Antibody Fv variants against a staphylococcal DUF2922 protein

This site asks a binder to cover hydrophobic side chains spread over a helix, strands and a loop, while accommodating the charged residues among them. It belongs to a DUF2922 domain-containing protein from Staphylococcus. Every structure and every effect on binding described here is computed, not measured.

Target sequence: MTETLELIFHDVANKQCKFTINNVLQDVSEAVARDAMQKLLSLDILRPSNNVPTKVGSAQIVSKTTRNIFTDK

Starting Fv: VH: QVQLVQSGAEVKKPGSSVKVSCKASGYSFRDFILHWVRQAPGQGLEWIGVIDTELGFMAYNQKFKGRATITADKSTSTAYMELSSLRSEDTAVYYCARTDYDGYRGGGSHTVWGQGTLVTVSS VL: QIQLTQSPSSLSASVGDRVTITCSASSSGYYMPWYQQKPGKAPKAWIYKTSYLYSGVPSRFSGSGSGTDYTLTISSLQPEDFATYYCQQYYNMLLTFGGGTKVEIK

Predicted complex (target, then binder):
């Protein structure tokens, strides 16, 4: 099972822009997520899909599971 | 004062591993992002990977994925970079570097560097 | 991951020469910091946000560019400017350095 952290920002036009972090090492609380997203905004080093994020939107953990139905020999 | 102090030089045999430490002082460790960069003799700067000490995520240069492991210990304000399956071309000076805040001199530059750790891989 | 192509890889110049170093990104970036490095030392931050000089950097240095093409220029080369210069760029936390340009005495 693989967990990814999705950080969703908004640009000046209020369009969503998403930064995805794979292999999250630890649980992420709301306080930690908000602080980290504000840090990333102030560092000004993100350009998700060439959008310039200007404010915090949301954060979420996305999990993918695969259930194998069939494998040949 | 803001400092990054790295562990000392190491001599390693091919096939072994090395773990370099980078101790931060003079600032709040969880408020910044740390990068690991290396430089082989006479060569350019090569990015290894990054760790965010607040979110606990890391990312690696694809070249090093599977061999490099970057970790951090918040209680000692120390980051680590471990490189496994060493070969002679891994001989380099290894640096840790902190990303600047945007408020004054940000925009993704790095003014704070460790002193470097020479890792020599020879048989 | 973004690739940065720095040109030239080395150059020889005399004191007083105008020197121009280029850095081209494989895709559009945002900022292009530059570093000066002398042998045996860690890189020094030289230019931030493409065109701003760090404190203590002489005014003979300048940076410019946007999109994929960036330059560092030294208007009148001085003896202390013989060093290797690196461009750098971020793309979503991923860091890339140019191959470096070694500026040597002619």
């Amino acid at each position: 099972m693989t967990e990814t952290l999705e950080l969703i920002f908004h640009d000046v036009a209020n369009k969503q822009c998403k930064f995805t972090i794979n292999n999250v090492l630890q649980d992420v609380s709301e306080a930690v997520a908000r602080d980290a997203m504000q840090k990333l905004l102030s560092l000004d080093i993100l350009r998700p899909s060439n959008n310039v994020p200007t404010k915090v939107g949301s954060a979420q953990i996305v999990s993918k599971t695969t259930r194998n139905i069939f494998t040949d020999k | 004062q803001v400092q990054l102090v790295q562990s000392g030089a190491e001599v390693k045999k091919p096939g072994s591993s090395v773990k370099v430490s980078c101790k931060a002082s003079g600032y709040s460790f969880r408020d910044f992002i740390l990068h690991w960069v290396r430089q082989a003799p006479g060569q350019g700067l090569e990015w290894i990977g990054v760790i965010d000490t607040e979110l606990g995520f890391m990312a690696y240069n694809q070249k090093f994925k599977g061999r490099a492991t970057i970790t951090a210990d918040k209680s000692t304000s120390t980051a680590y970079m471990e490189l496994s399956s060493l070969r002679s071309e891994d001989t380099a000076v290894y640096y840790c570097a902190r990303t600047d805040y945007d408020g004054y001199r940000g925009g993704g530059s790095h003014t704070v560097w460790g002193q470097g750790t020479l890792v020599t891989v020879s048989s | 991951q973004i690739q940065l192509t720095q040109s030239p890889s080395s150059l020889s110049a005399s004191v007083g020469d105008r020197v121009t170093i280029t850095c081209s990104a494989s895709s559009s970036g945002y900022y292009m910091p530059w570093y000066q490095q002398k042998p045996g030392k860690a890189p020094k931050a030289w230019i931030y946000k493409t065109s701003y000089l760090y404190s203590g950097v002489p005014s003979r240095f300048s940076g410019s560019g946007s999109g994929t093409d960036y330059t560092l220029t030294i208007s009148s080369l001085q003896p202390e400017d013989f060093a290797t210069y690196y461009c750098q760029q971020y793309y979503n936390m991923l860091l890339t350095f140019g191959g470096g340009t070694k500026v040597e005495i002619k």

HC and LC mark the binder's heavy and light chains, each numbered sequentially; residues without a chain label belong to the target. At the start, HC D52 and HC E54 form salt bridges with K39 on the helix, while HC I33, HC T99 and HC Y101 gather around L43. The light chain covers F19, L40 and the loop from D44 to R47.

1. The HC G56T mutant is expected to bind on par with the starting design. The CDR-H2 glycine only grazes L25 and Q26, whereas threonine rests against Q26 and hydrogen-bonds to it. Meanwhile LC M93 loses contact with L46. The exchange brings no clear benefit, and glycine stays.

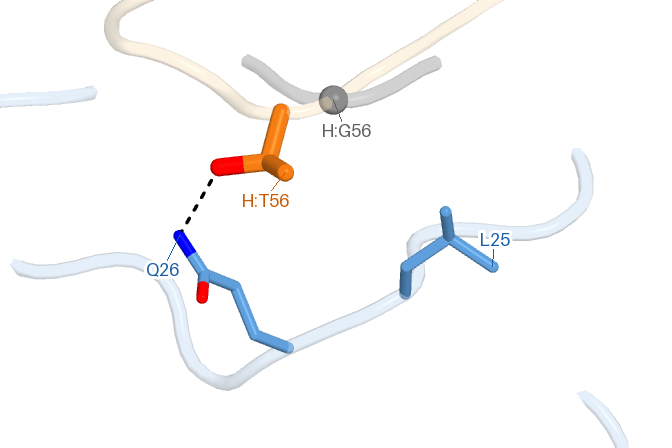
HC G56T beside L25 and Q26, with the old side chain in gray, the new one in orange and target residues in blue. The close-ups each come from a single predicted structure, whose polar contacts are dashed; some don't hold up in repeat predictions, and the text doesn't count them.

2. Carrying HC D102N and HC R105G, the binder is predicted to bind far better than the starting design. A glancing contact with S42 passes from HC position 102 to HC position 105, and the LC G29 backbone gains a hydrogen bond to R47. These small changes hardly explain so large an effect. Removing two charges and a long side chain may let CDR-H3 settle more comfortably, but neither substitution can be credited alone. Both are carried forward.

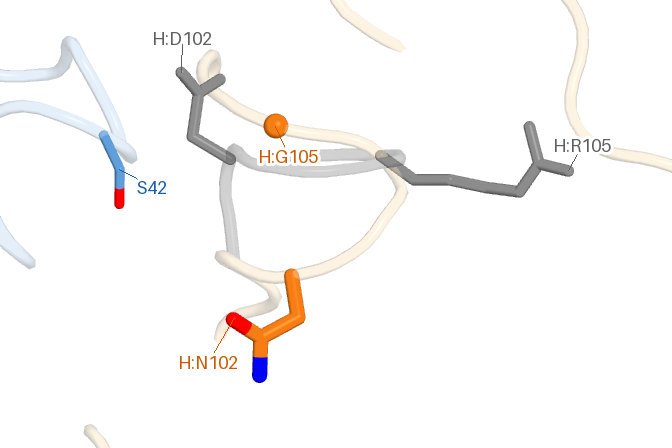
HC D102N and HC R105G near S42, with the old binder superimposed on the new pose.

3. HC G106T probably impairs binding, by prediction, relative to the best design so far. Both residues merely brush S42 and L43, so the contacts offer no explanation. A β-branched residue may restrict a backbone conformation that glycine allows, and glycine is retained.

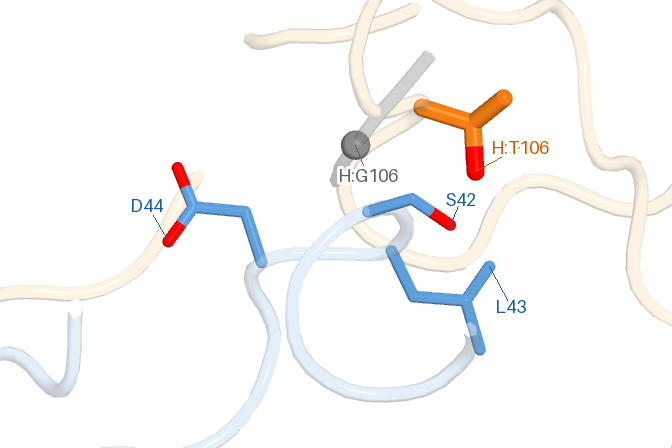
HC G106T with S42, L43 and D44.

4. The HC G107I mutant is expected to bind far more weakly than the best design so far. Glycine makes a main-chain hydrogen bond with the backbone of L43; with isoleucine, the complex cannot be modelled reliably. So close an approach presumably leaves no room for a bulky side chain. The substitution is dropped.

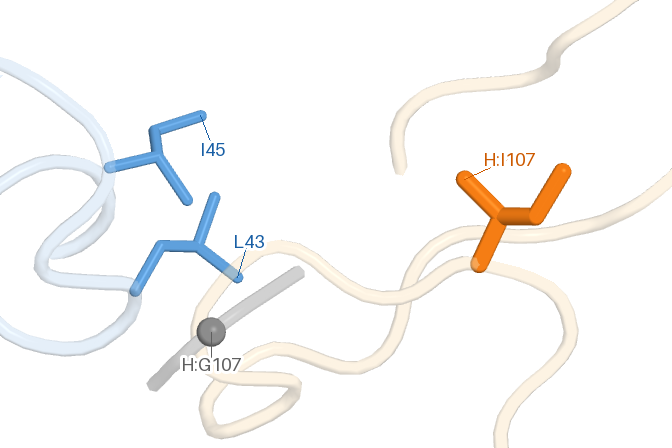
HC G107I near L43 and I45, with the mutant superimposed on the earlier design's pose.

5. With LC M93I, predicted binding is about unchanged from the best design so far. Methionine reaches F19, L40 and L46 from CDR-L3, while the shorter isoleucine keeps only F19. The LC G29 hydrogen bond to R47 also goes, but HC L55 picks up L5, perhaps in compensation. Isoleucine is not adopted.

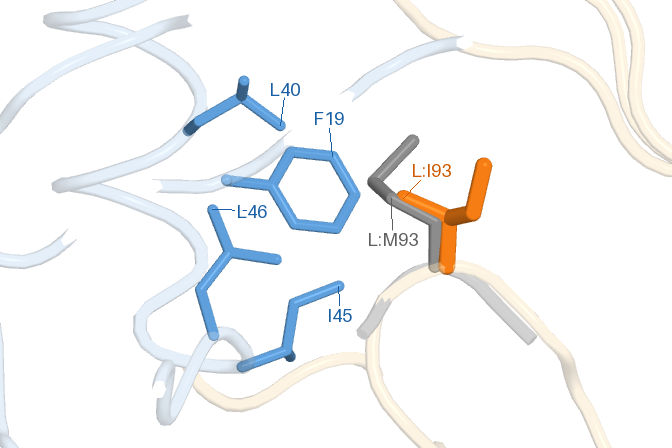
LC M93I among F19, L40, I45 and L46.

6. LC Y30F is predicted to make no real difference to binding. Either ring lies against R47 from CDR-L1, which suggests that the hydroxyl contributes little in this background. LC N92 gains a main-chain hydrogen bond with I45, but the best design so far stays as it is.

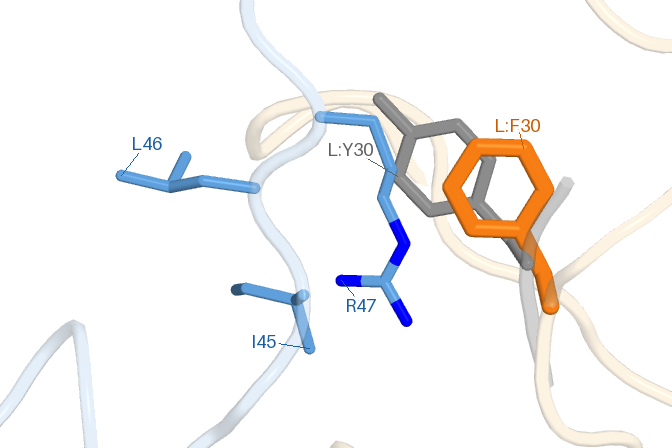
LC Y30F beside I45, L46 and R47.

7. The LC Y30M mutant is expected to bind more strongly than the best design so far. Where tyrosine leans on R47 alone, methionine contacts both I45 and R47. LC Y91 also meets R47, and LC N92 gains the main-chain hydrogen bond with I45. That bond appears with phenylalanine too, without benefit, so the flexible side chain's fit along the loop is the likelier cause. The substitution is kept.

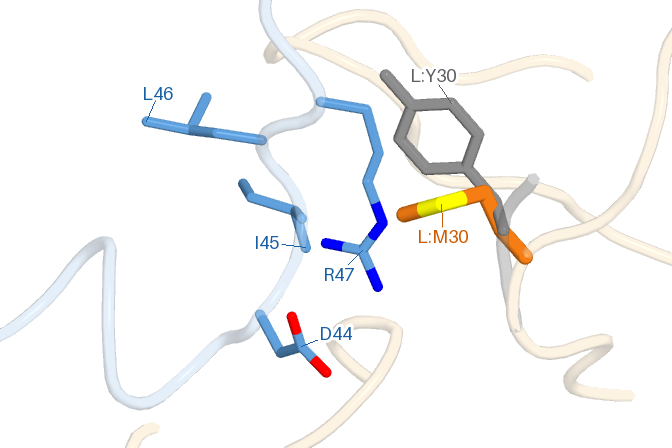
LC Y30M with D44, I45, L46 and R47.

8. Carrying LC M93F, the binder improves on the best design so far in predicted binding. Methionine here contacts F19 and L40; phenylalanine keeps both and adds L46, while the HC D31 backbone gains a hydrogen bond to K39. A broad aromatic ring plausibly fills this hydrophobic patch better than methionine or isoleucine does. Phenylalanine is carried forward.

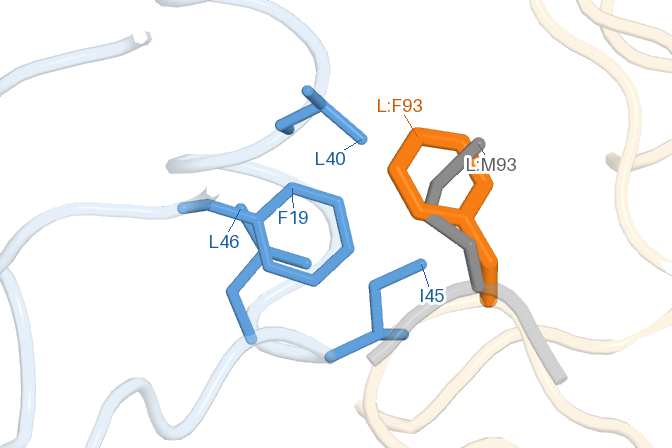
LC M93F among F19, L40, I45 and L46.

9. HC G108P is predicted to impair binding severely against the best design so far. Glycine lightly touches L43 and I45, whereas proline holds no persistent contact. A new salt bridge from HC D31 to K39 and contact between LC F93 and I45 do not rescue it. Proline's ring probably imposes an unsuitable shape on CDR-H3, and glycine stays.

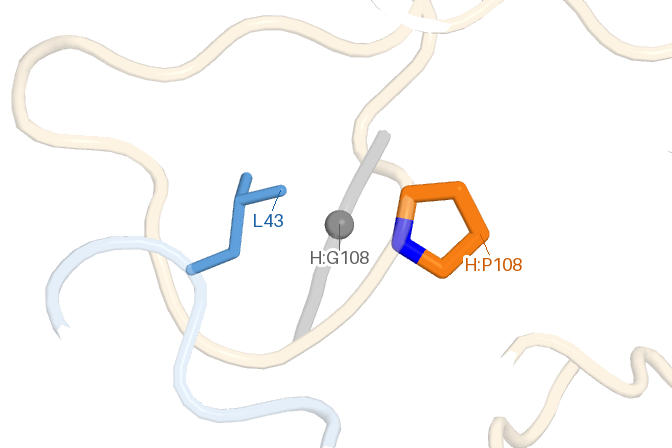
HC G108P near L43.

10. The HC G105T mutant is expected to bind far more weakly than the best design so far. Glycine's faint contacts with S42 and L43 disappear, LC Y31 loses D44, and LC N92 no longer rests against R47. The disturbance thus seems to spread to the light chain. Glycine is retained; a need for minimal bulk here would also fit the earlier gain when arginine is removed, though that substitution is never tested alone.

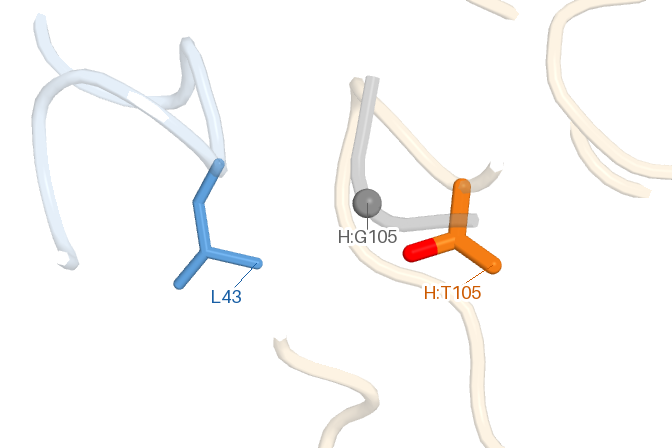
HC G105T near L43.

11. With HC I33F and HC T99Y together, predicted binding falls far below that of the best design so far. HC I33 skims L40 and L43, and HC T99 sits against L43, but the double mutant yields no trustworthy arrangement on the target. Two aromatic rings may overcrowd the space around L43, although either could be responsible. Neither is kept.

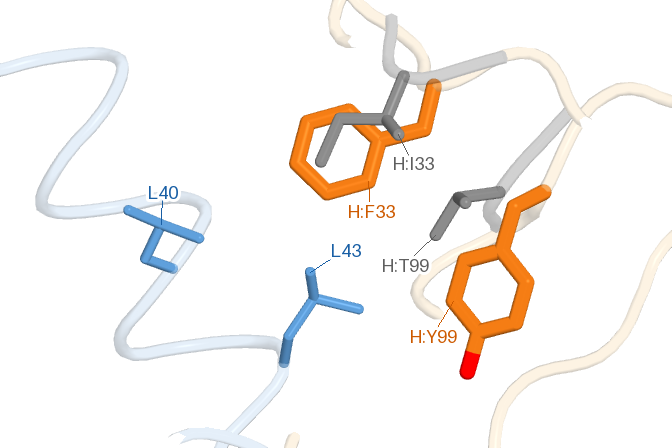
HC I33F and HC T99Y with L40 and L43.

12. LC Y90F probably leaves computed binding where it is. Both rings contact I45, so the hydroxyl appears dispensable. Elsewhere, the LC G29 backbone gains a hydrogen bond to R47 as the HC D31 backbone loses its bond to K39. The best design so far is unchanged.

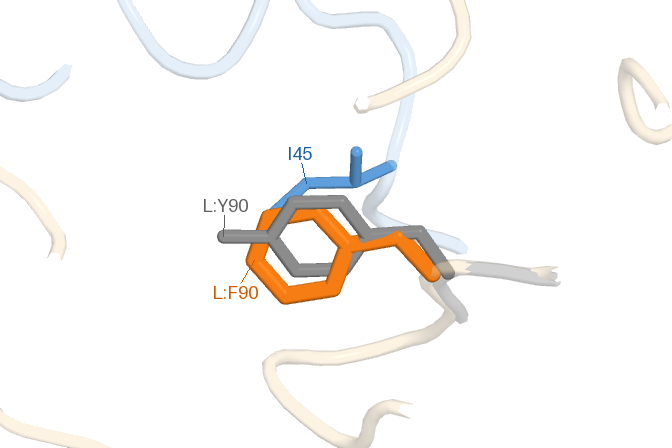
LC Y90F beside I45.

13. The LC Y90M mutant is expected to bind more strongly than the best design so far. The partner is I45 before and after, so the contacts alone do not explain the gain. Methionine may mould itself around the branched isoleucine better than either rigid ring can. It is carried forward.

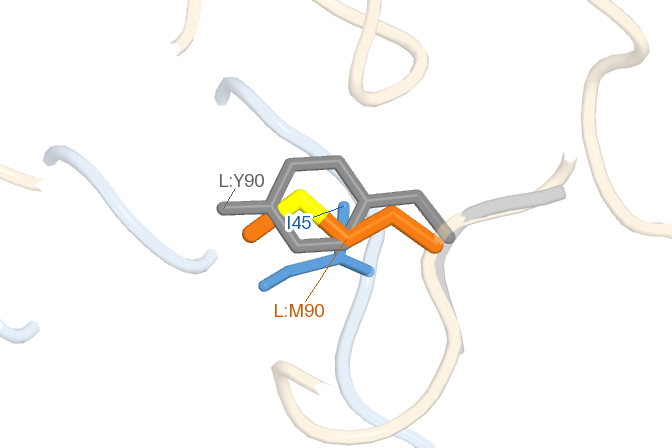
LC Y90M beside I45.

14. Carrying HC T53S, the binder roughly matches the best design so far in predicted binding. Threonine and serine each make only marginal contact with Q26, so the methyl group seems unimportant. The framework residue HC K74 loses its hydrogen bond to Q26 at no evident cost. Threonine stays.

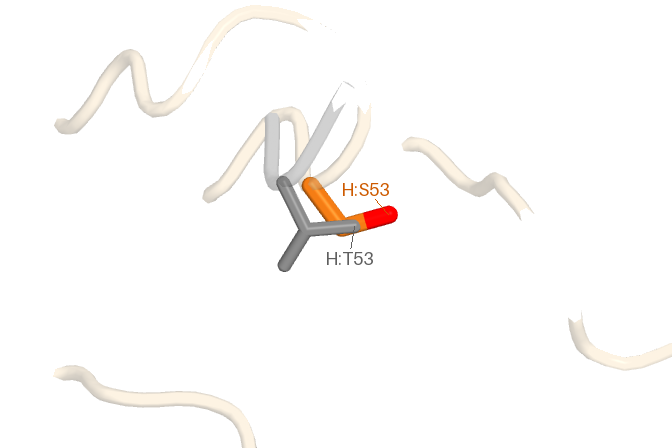
HC T53S, with no target residue near enough to be drawn.

15. LC N92M is predicted to weaken binding greatly relative to the best design so far. Asparagine lies against F19 and R47, hydrogen-bonds to the R47 backbone and pairs its own main chain with that of I45. With methionine, no dependable model of the complex emerges. A thioether cannot replace the amide's hydrogen bonding, which probably helps hold CDR-L3 in register with the target loop. Asparagine is retained.

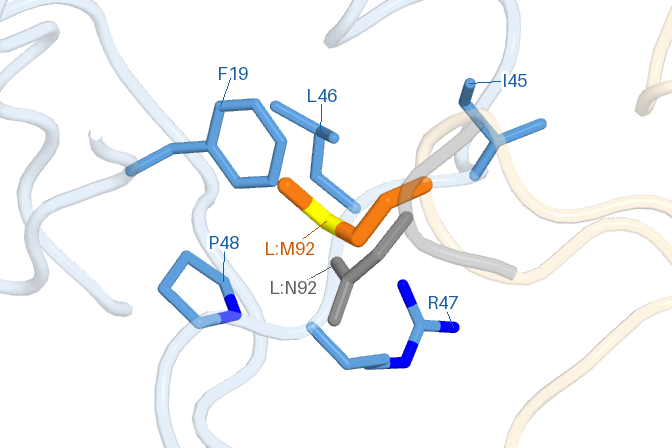
LC N92M with F19, I45, L46, R47 and P48, the mutant superimposed on the earlier design's pose.

16. The HC E54Q mutant is expected to bind on par with the best design so far. Glutamate forms a salt bridge with K39 but sits close to the like charge of D35. Glutamine gives up the bridge and hydrogen-bonds to D35, keeping the contacts with V32 and A36 and the backbone hydrogen bond to Q26. HC K74 loses its bond to Q26. Lost attraction and relieved repulsion may roughly cancel, and glutamate stays.

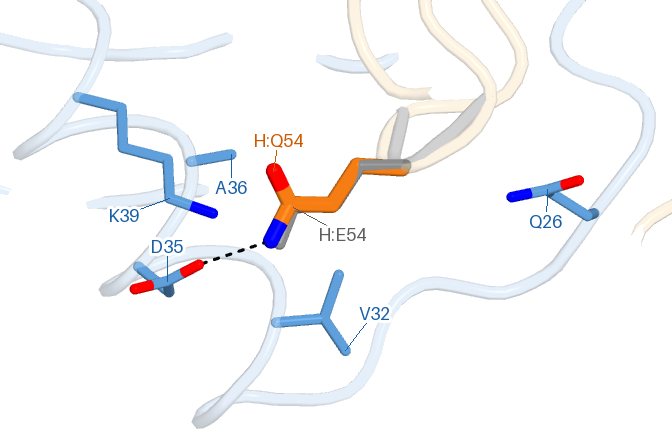
HC E54Q with Q26, V32, D35, A36 and K39.

The best design overall is mutant 13, which carries HC D102N, HC R105G, LC Y30M, LC Y90M and LC M93F. It is predicted to bind far better than the start, and its interface is modelled with confidence.

Final sequence: VH: QVQLVQSGAEVKKPGSSVKVSCKASGYSFRDFILHWVRQAPGQGLEWIGVIDTELGFMAYNQKFKGRATITADKSTSTAYMELSSLRSEDTAVYYCARTDYNGYGGGGSHTVWGQGTLVTVSS VL: QIQLTQSPSSLSASVGDRVTITCSASSSGMYMPWYQQKPGKAPKAWIYKTSYLYSGVPSRFSGSGSGTDYTLTISSLQPEDFATYYCQQMYNFLLTFGGGTKVEIK

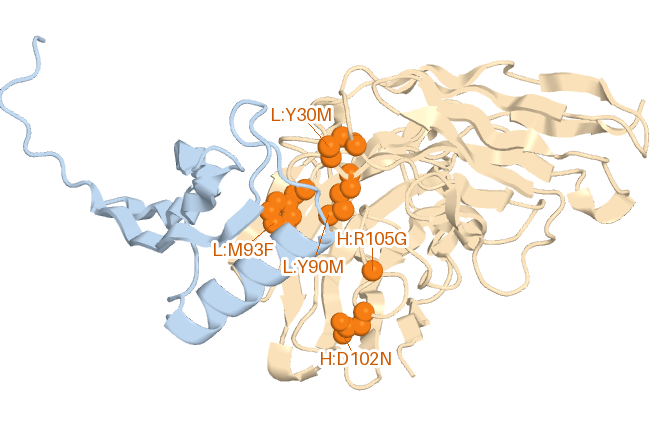
The whole final complex, with the target in pale blue, the binder in pale orange and side chains that differ from the start as orange spheres.

For this target, the predictions favor a light chain with well-fitted hydrophobic side chains: phenylalanine at LC 93 against F19, L40, I45 and L46, and flexible methionines in preference to rings at LC 30 and LC 90, around I45. Among them, LC N92 is best left as a polar partner for the loop's backbone. On the heavy chain, HC L55 and HC F57 cover I21 and its neighbours, while HC 54 accepts either glutamate or glutamine beside D35.

The predictions also favor glycines from HC 105 to HC 108, which seem to let the CDR-H3 backbone reach L43. What they argue against is branching or proline in that stretch, paired aromatics at HC 33 and HC 99, and trading the amide at LC 92 for a hydrophobic side chain.